# Designing a minibinder for cyclic pyranopterin monophosphate synthase

The target was cyclic pyranopterin monophosphate synthase, a bacterial enzyme of molybdenum cofactor biosynthesis. Its binding site combined a largely hydrophobic helical surface with an exposed β-strand beside it. The starting binder, 82 residues long, laid its first helix against that surface and paired its fourth strand with the target's strand.

Target sequence: MSGLTHFDAKGDAHMVDVSGKDVTSRTATARGAVLMAPETLALVTENRAKKGDVLAVARLAGIMAAKRTADLVPLCHPLMLSKVTVELTPRLTGEGEARVEIEATVRVEGRTGVEMEALTAVSVAALTVYDMLKATDKAMRLTDIRLVHKDGGRSGAFHAT

Starting binder: DEFEIESGGRRLRGSDFDPDADPPADVEEWIIDAGPDLIADDRAFRLRVQLLRLAAEDPDVAIEMQLLPEEGRVRIRVFRRR

Predicted structure:
């Protein structure tokens, strides 16, 4: 649970000591979505050429959040990220559910994983979508925020959907 | 600002949240009474980050949030995907 935070025998909080870990390529991918009314999604998609502002602003907010995760998560190591991508995809399902799907992938050459950076990117991107549309749709839901992939380091990789 | 977290059928206030402790393993839903500034509130943000740690540690865990600003509440569900 607290791989980035540790308490010693005296109860003092410390950052995790990574001095003995190898520098490796480490990648994490997270996903999430913002559920909304179909008419709310239409506002996003109908203004895309002129107003890609919702998706573009949320993308940038997610990227910035990934890079600033150490400022936001107590006792987290500052990391030099080599790649951050955030993709937002409007989607209307065959059952009439409207959403913006979000996927963030983060890579570092470093000694710690980037799971929190990917999840933070998705969460902040989702909150930004909500914040920009909340005057129109007060019932939006940020949902299914999860880690779907990690690899690198000595522990190996896993995938989820 | 004050908010509440409801856990396992009991309500927890946000002032009782310890960001350095593991969340209870058996909790699947939180209801946070956070007031109108729930996105911008620094304590509410830190709580959301700590809940994201559950998803970081367990690939079967997903999080859902519903922000209810007119009620001053955030409903958070932590659930397992298959």
């Amino acid at each position: 649970m607290s791989g980035l935070t540790h308490f010693d025998a005296k109860g003092d909080a410390h950052m995790v000591d990574v001095s003995g870990k190898d520098v490796t390529s480490r990648t994490a991918t997270a996903r999430g979505a913002v559920l909304m009314a179909p008419e709310t999604l239409a506002l996003v998609t109908e203004n895309r050429a002129k107003k890609g502002d919702v998706l573009a602003v949320a993308r940038l907010a997610g990227i910035m959040a990934a890079k600033r995760t150490a400022d936001l998560v107590p006792l987290c190591h500052p990391l030099m990220l080599s790649k951050v991508t955030v993709e937002l995809t409007p989607r209307l399902t065959g059952e009439g559910e409207a959403r913006v799907e979000i996927e963030a992938t983060v890579r570092v050459e470093g000694r710690t994983g980037v799971e929190m950076e990917a999840l933070t990117a998705v969460s902040v991107a989702a909150l930004t979508v909500y914040d920009m549309l909340k005057a129109t749709d007060k019932a939006m839901r940020l949902t299914d925020i999860r880690l779907v992939h990690k690899d690198g380091g000595r522990s190996g990789a896993f995938h989820a959907t | 600002d004050e908010f509440e977290i409801e856990s396992g059928g009991r309500r927890l206030r946000g002032s009782d949240f310890d960001p350095d402790a593991d969340p209870p393993a058996d909790v699947e839903e939180w209801i946070i009474d956070a007031g109108p500034d729930l996105i911008a509130d620094d304590r509410a943000f830190r709580l959301r980050v700590q809940l994201l740690r559950l998803a970081a540690e367990d690939p079967d865990v997903a999080i859902e949030m519903q922000l209810l600003p007119e009620e001053g509440r955030v409903r958070i569900r932590v659930f397992r995907r298959r």

Every structure and binding effect here was computed and would need experimental confirmation. Each trial changed the baseline, meaning the best binder found up to that point.

## 1. P23K, R53M and L67I

Binder P23 had no stable target contact, R53 rested on target M116, and L67 lay against target L127, Y130 and L142. Predicted binding by the variant with P23K, R53M and L67I trailed the baseline's.

K23 stayed uninvolved and M53 kept target M116, but I67 reached only target Y130. Binder V49 and A56 also lost their contacts. Reduced hydrophobic coverage may explain the result, though no single change can be blamed.

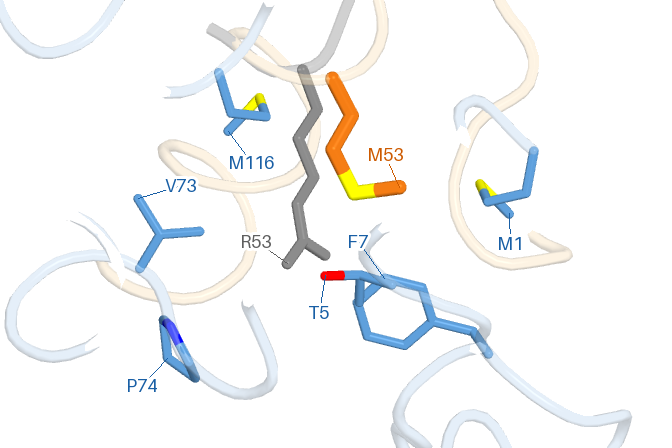
R53M near target V73, P74 and M116, with the old side chain gray, the new one orange and target residues blue. Here and below, any dashes link polar atoms that lie close in one sampled model; the text follows the consensus of the predictions, so the two can differ.

## 2. M65N

Binder M65, in the fourth strand, both touched target L142 and hydrogen-bonded to it, backbone to backbone. The computed verdict on M65N was much worse binding.

The variant had no reliable placement on the target. Asparagine offers the same backbone groups, so the likely problem was a short, polar side chain in hydrophobic surroundings.

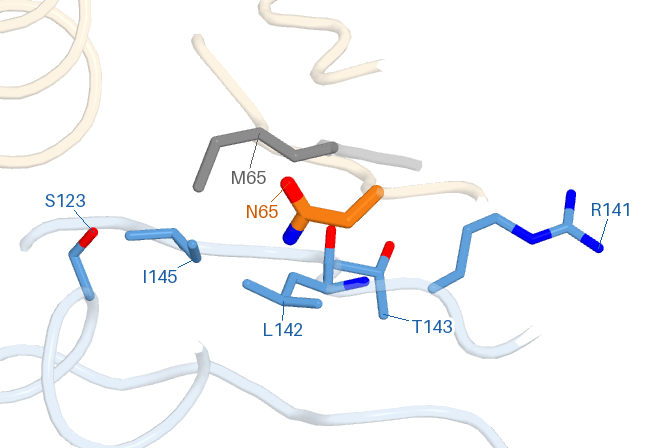
M65N laid onto the earlier pose, near target S123, L142 and I145.

## 3. D22L, E64F and E70K

Among the binder's acidic residues, D22 lacked a lasting contact, E70 grazed target K138, and E64 formed a salt bridge with target R141 and a hydrogen bond to T143. The changes D22L, E64F and E70K brought severe predicted impairment.

No convincing complex emerged. Losing the salt bridge and placing lysine near lysine could both have hurt, but their effects were not separated.

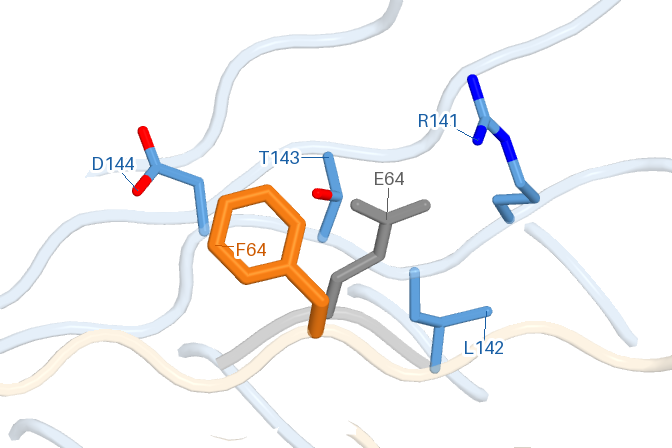
E64F beside target R141 and T143.

## 4. I63V

Binder I63 joined the two strands through backbone hydrogen bonds with target D144 and I145. Carrying I63V, the design was predicted to bind more strongly, and it became the baseline.

Those bonds persisted. Elsewhere, binder R48 gained a hydrogen bond to target S123, M65 reached target L127, and P69 met target K138. Valine keeps isoleucine's strand-friendly branching with one carbon fewer, which perhaps let the interface settle differently.

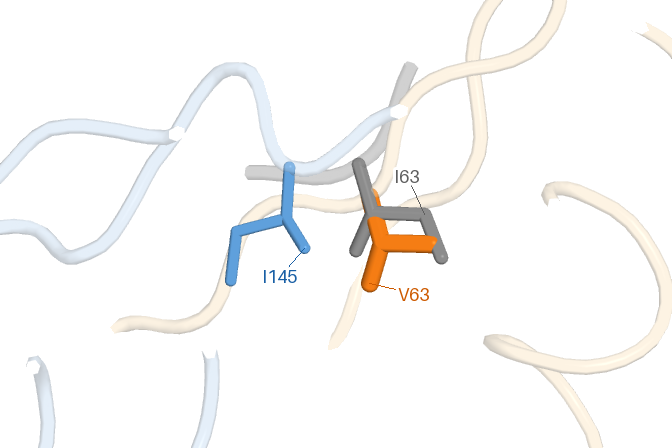
I63V next to target I145.

## 5. F45Y, L52A and V61I

In the binder's helix, F45 touched target L72 and L52 covered target M116 and L119, while strand residue V61 brushed target I145 and R146. With F45Y, L52A and V61I present, the modelled hold loosened sharply.

The binder's position became uncertain. Shortening leucine probably left a gap, and tyrosine added a hydroxyl to a hydrophobic contact, but the changes were only tested together.

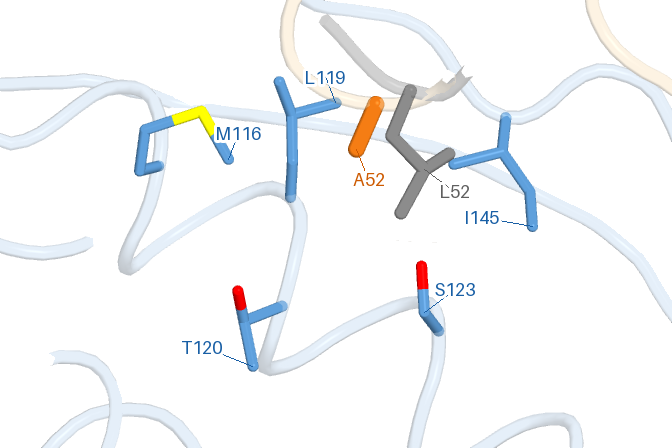
L52A facing target M116, L119 and T120.

## 6. L52F, A55V and F79Y

Binder L52 and A55 shared target L119, with L52 also on target M116. Binder F79 skimmed target T143 and D144. With L52F, A55V and F79Y in place, the design fell far short of the baseline in predicted binding.

Each new residue added contacts: F52 with target T120, V55 with target R146, and Y79 through hydrogen bonds to target D144. However, binder I39 lost target Y130 and D131, and R48 lost target S123. The combined bulk may have shifted the binder, so more local contact did not mean a better fit.

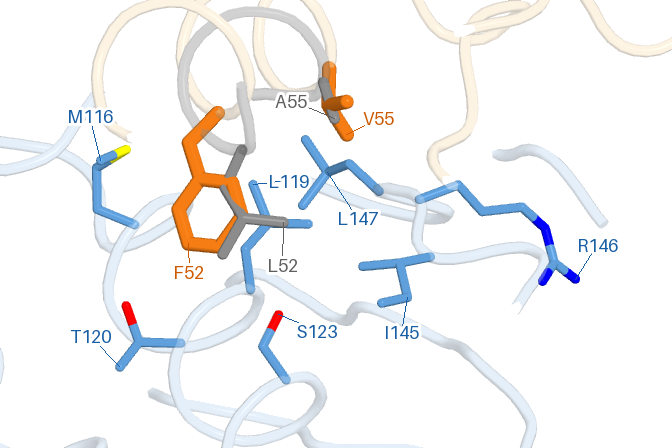
L52F and A55V near target M116, L119, T120 and R146.

## 7. V49L

Binder V49 sat in the helix against target V73. Computed binding by the V49L variant lagged far behind the baseline's.

No dependable binding geometry was found. Leucine is also hydrophobic but reaches farther, suggesting that this spot had little spare room.

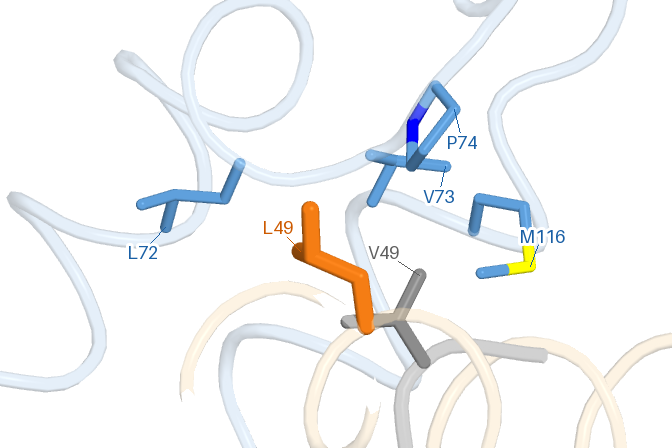
V49L laid onto the earlier pose, near target L72, V73 and P74.

## 8. A55W, V63N and P69D

Binder A55 touched target L119, V63 paired with target D144 and I145, and loop residue P69 leaned on target K138. For A55W, V63N and P69D together, the predicted verdict was a large deterioration.

The complex could not be modelled with confidence. Tryptophan might have crowded the helix and asparagine might have weakened the strand, though neither was isolated.

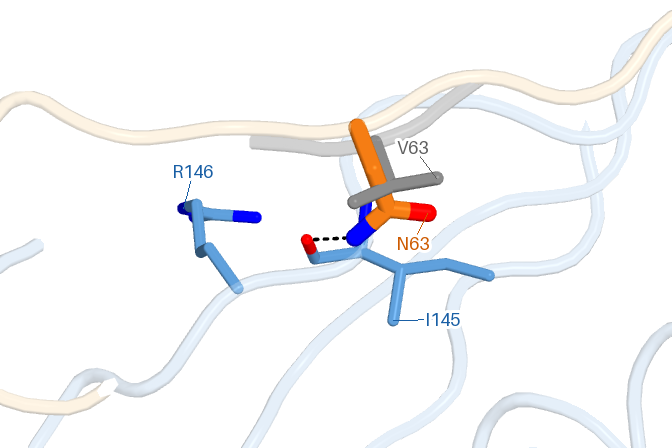
V63N near target I145 and R146.

## 9. Q66Y, E70L and R81W

Binder Q66 lay on target R141, and E70 just reached target K138. Binder R81 formed a salt bridge with target D144 while lying against the like-charged R146. Introducing Q66Y, E70L and R81W greatly impaired predicted binding.

There was no trustworthy pose to inspect. Three more hydrophobic side chains plausibly suited this charged edge poorly, but their individual costs were unknown.

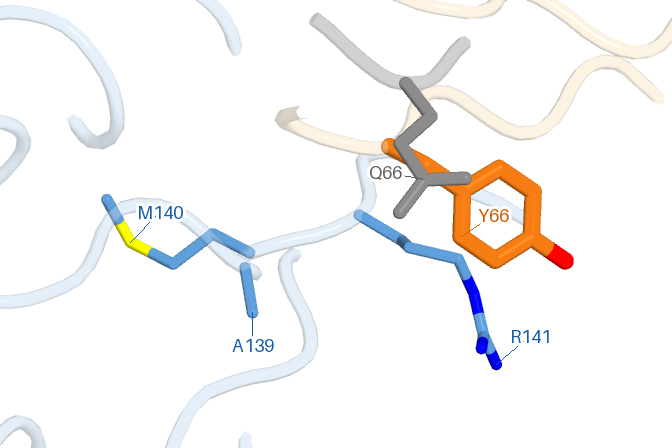
Q66Y laid onto the earlier pose, near target A139, M140 and R141.

## 10. A62V

Binder A62, at the start of the paired strand, nestled against target D144. Carrying A62V, the design was expected to be a much weaker binder.

V62 additionally touched target R146, and binder L67 regained target L127 and L142. Meanwhile, binder R48, L52 and M65 lost target S123, M116 and L127, respectively. The larger side chain may have nudged the binder out of its better seating.

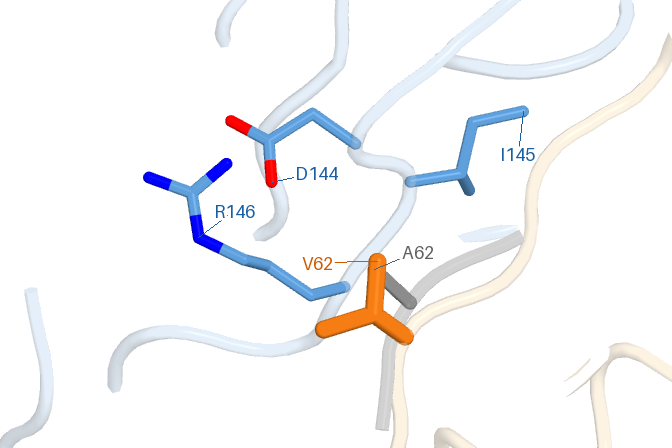
A62V beside target D144 and R146.

## 11. R48L, V63I and L67F

Binder R48 hydrogen-bonded to target S123, V63 paired with target D144 and I145, and L67 touched target Y130. Given R48L, V63I and L67F, the predicted hold tightened, and all three were carried into the new baseline.

L48 lightly touched target L127, the restored I63 kept the strand pairing, and F67 spanned target L127 and Y130. In a binder loop, P36 gained a backbone hydrogen bond to target K134 and L38 reached target L127, although I39 left target Y130 and D131, and D37 approached that like-charged aspartate. Better burial of target L127 is a plausible explanation, with the credit belonging to the combination.

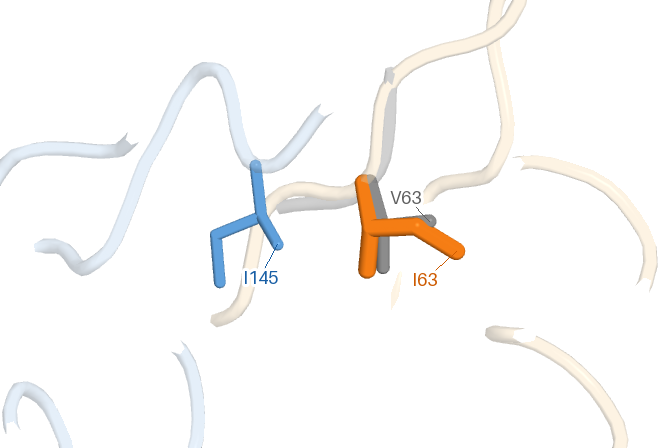
V63I alongside target I145.

## 12. E4V

Binder E4, in the first strand, had no persistent contact with the target. With E4V in place, the design underperformed the baseline in computed binding.

V4 made no stable contact either, so the interface did not explain the decline.

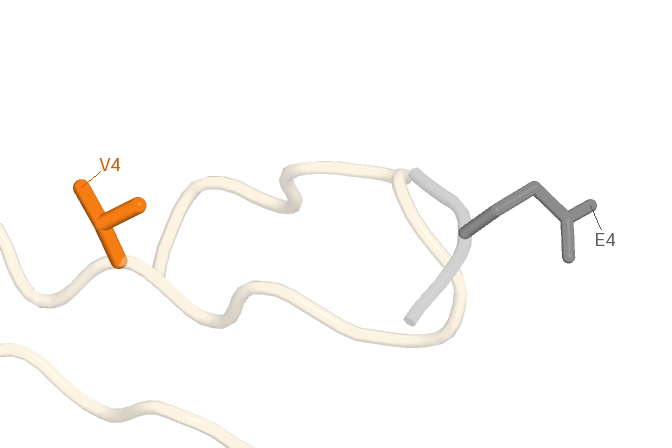
E4V with the old binder laid onto the new pose and no target residue close enough to draw.

## 13. I63K

Binder I63 again supplied backbone hydrogen bonds to target D144 and I145. Predicted binding by the I63K variant fell well below the baseline's, a large loss.

The variant found no credible placement. Lysine probably brought a charge where a branched hydrophobic side chain fitted, beside target I145.

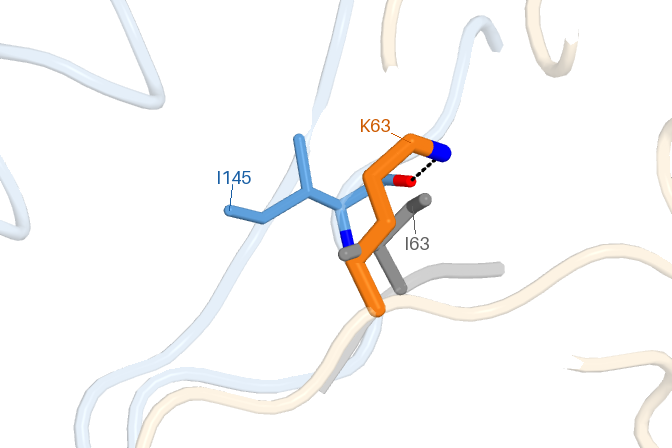
I63K near target I145.

## 14. D1G

Binder D1, at the flexible amino terminus, made no regular target contact. The modelled verdict on D1G was worse binding.

G1 likewise stayed free, while binder F67 gained target L142. These contacts offered no reason for the loss.

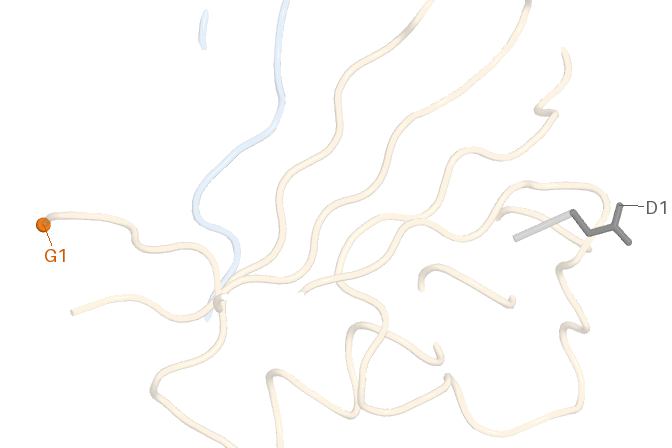
D1G with the old binder laid onto the new pose and no target residue within drawing range.

## 15. A55F

Binder A55 presented a methyl group from the helix to target L119. The change A55F led to impairment of predicted binding.

F55 held no stable target contact. Binder L52 traded target M116 for I145, and P36 lost its bond to target K134. Binder E57 gained a salt bridge with target K150 but neared the like-charged E115. The ring was probably too large for alanine's space, consistent with the earlier combinations containing valine or tryptophan here.

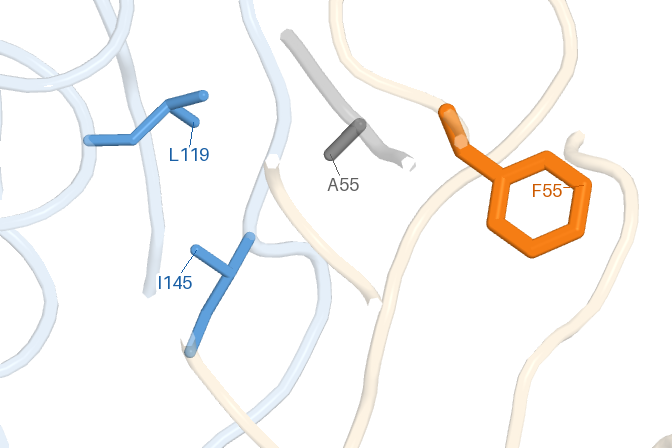
A55F near target L119 and I145.

## 16. I63A

Binder I63 lay beside target I145, its backbone bonded to that residue and to target D144. Carrying I63A, the design was predicted to bind far more weakly.

The strand's hydrogen bonds survived and binder F67 gained target L142, but binder P36 and L38 lost target K134 and L127. Backbone pairing alone was apparently insufficient. Valine and isoleucine probably provided bulk and strand stability that alanine could not.

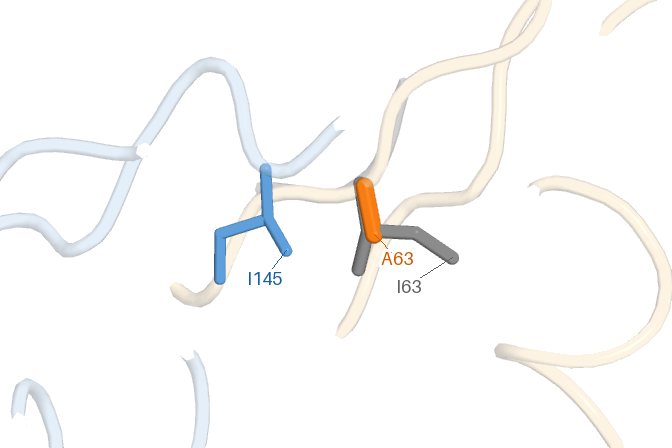
I63A beside target I145.

## 17. Q66L

In this baseline, binder Q66 only brushed target R141. Once Q66L was present, the computed hold loosened.

L66 made similarly faint contact. Binder F67 picked up target L142, while P36 lost its hydrogen bond to target K134. A polar side chain may better suit the neighboring arginine, although the contacts gave little evidence.

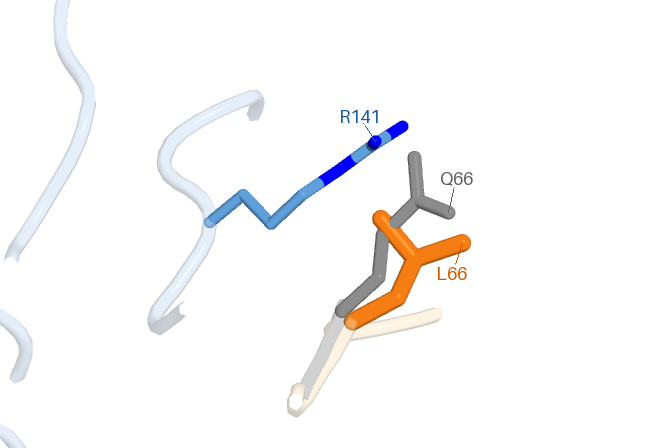
Q66L next to target R141.

## 18. R81D

Binder R81 still formed a salt bridge with target D144 and lay close to the positively charged target R146. With R81D in place, predicted binding roughly matched the baseline, which was retained.

D81 had no lasting contact, but binder R82 took over the salt bridge, possibly compensating. Binder I39 regained target Y130 and D131, while P36 and L38 lost their contacts.

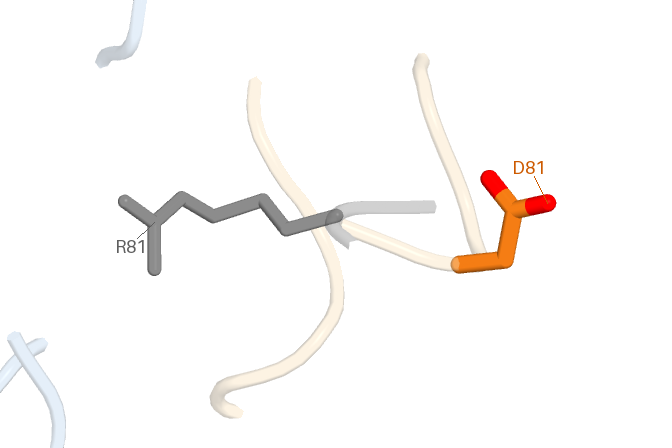
R81D with the old binder laid onto the new pose and no target residue near enough to show.

## What the target wants from a binder

The best design came from trial 11 and was predicted to bind far better than the start, with a confidently modelled interface. It differed only by R48L and L67F, since position 63 had returned to isoleucine.

Final binder: DEFEIESGGRRLRGSDFDPDADPPADVEEWIIDAGPDLIADDRAFRLLVQLLRLAAEDPDVAIEMQFLPEEGRVRIRVFRRR

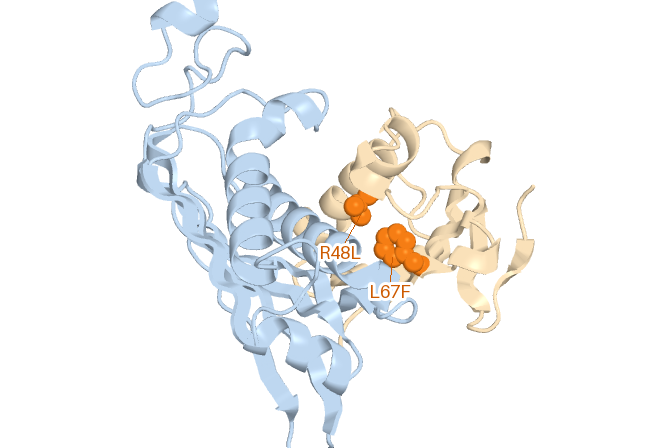
The final complex, with the target pale blue, the binder pale orange and side chains that differ from the start as orange spheres.

The predictions favored a binder strand paired with target L142, D144 and I145. It did best with small alanine at 62, valine or isoleucine at 63, and hydrophobic methionine at 65. Along the charged edge, the best design kept binder E64 opposite target R141 and a polar Q66, whereas R81 appeared replaceable when a neighbor could supply its salt bridge.

In the binder's helix, the predictions favored a close hydrophobic fit: F45 on target L72 and V124, compact V49 on target V73, L52 on target M116 and L119, and small A55 on target L119. Binder L48 and F67, favored as part of one combination, joined L38, I39 and M65 around target L127, with F67 also covering target Y130.

The predictions argued against extra bulk at binder positions 49, 55 and 62, against lysine or alanine at 63, and against asparagine at 65. Added contacts were no guarantee of stronger predicted binding, especially when contacts elsewhere were lost.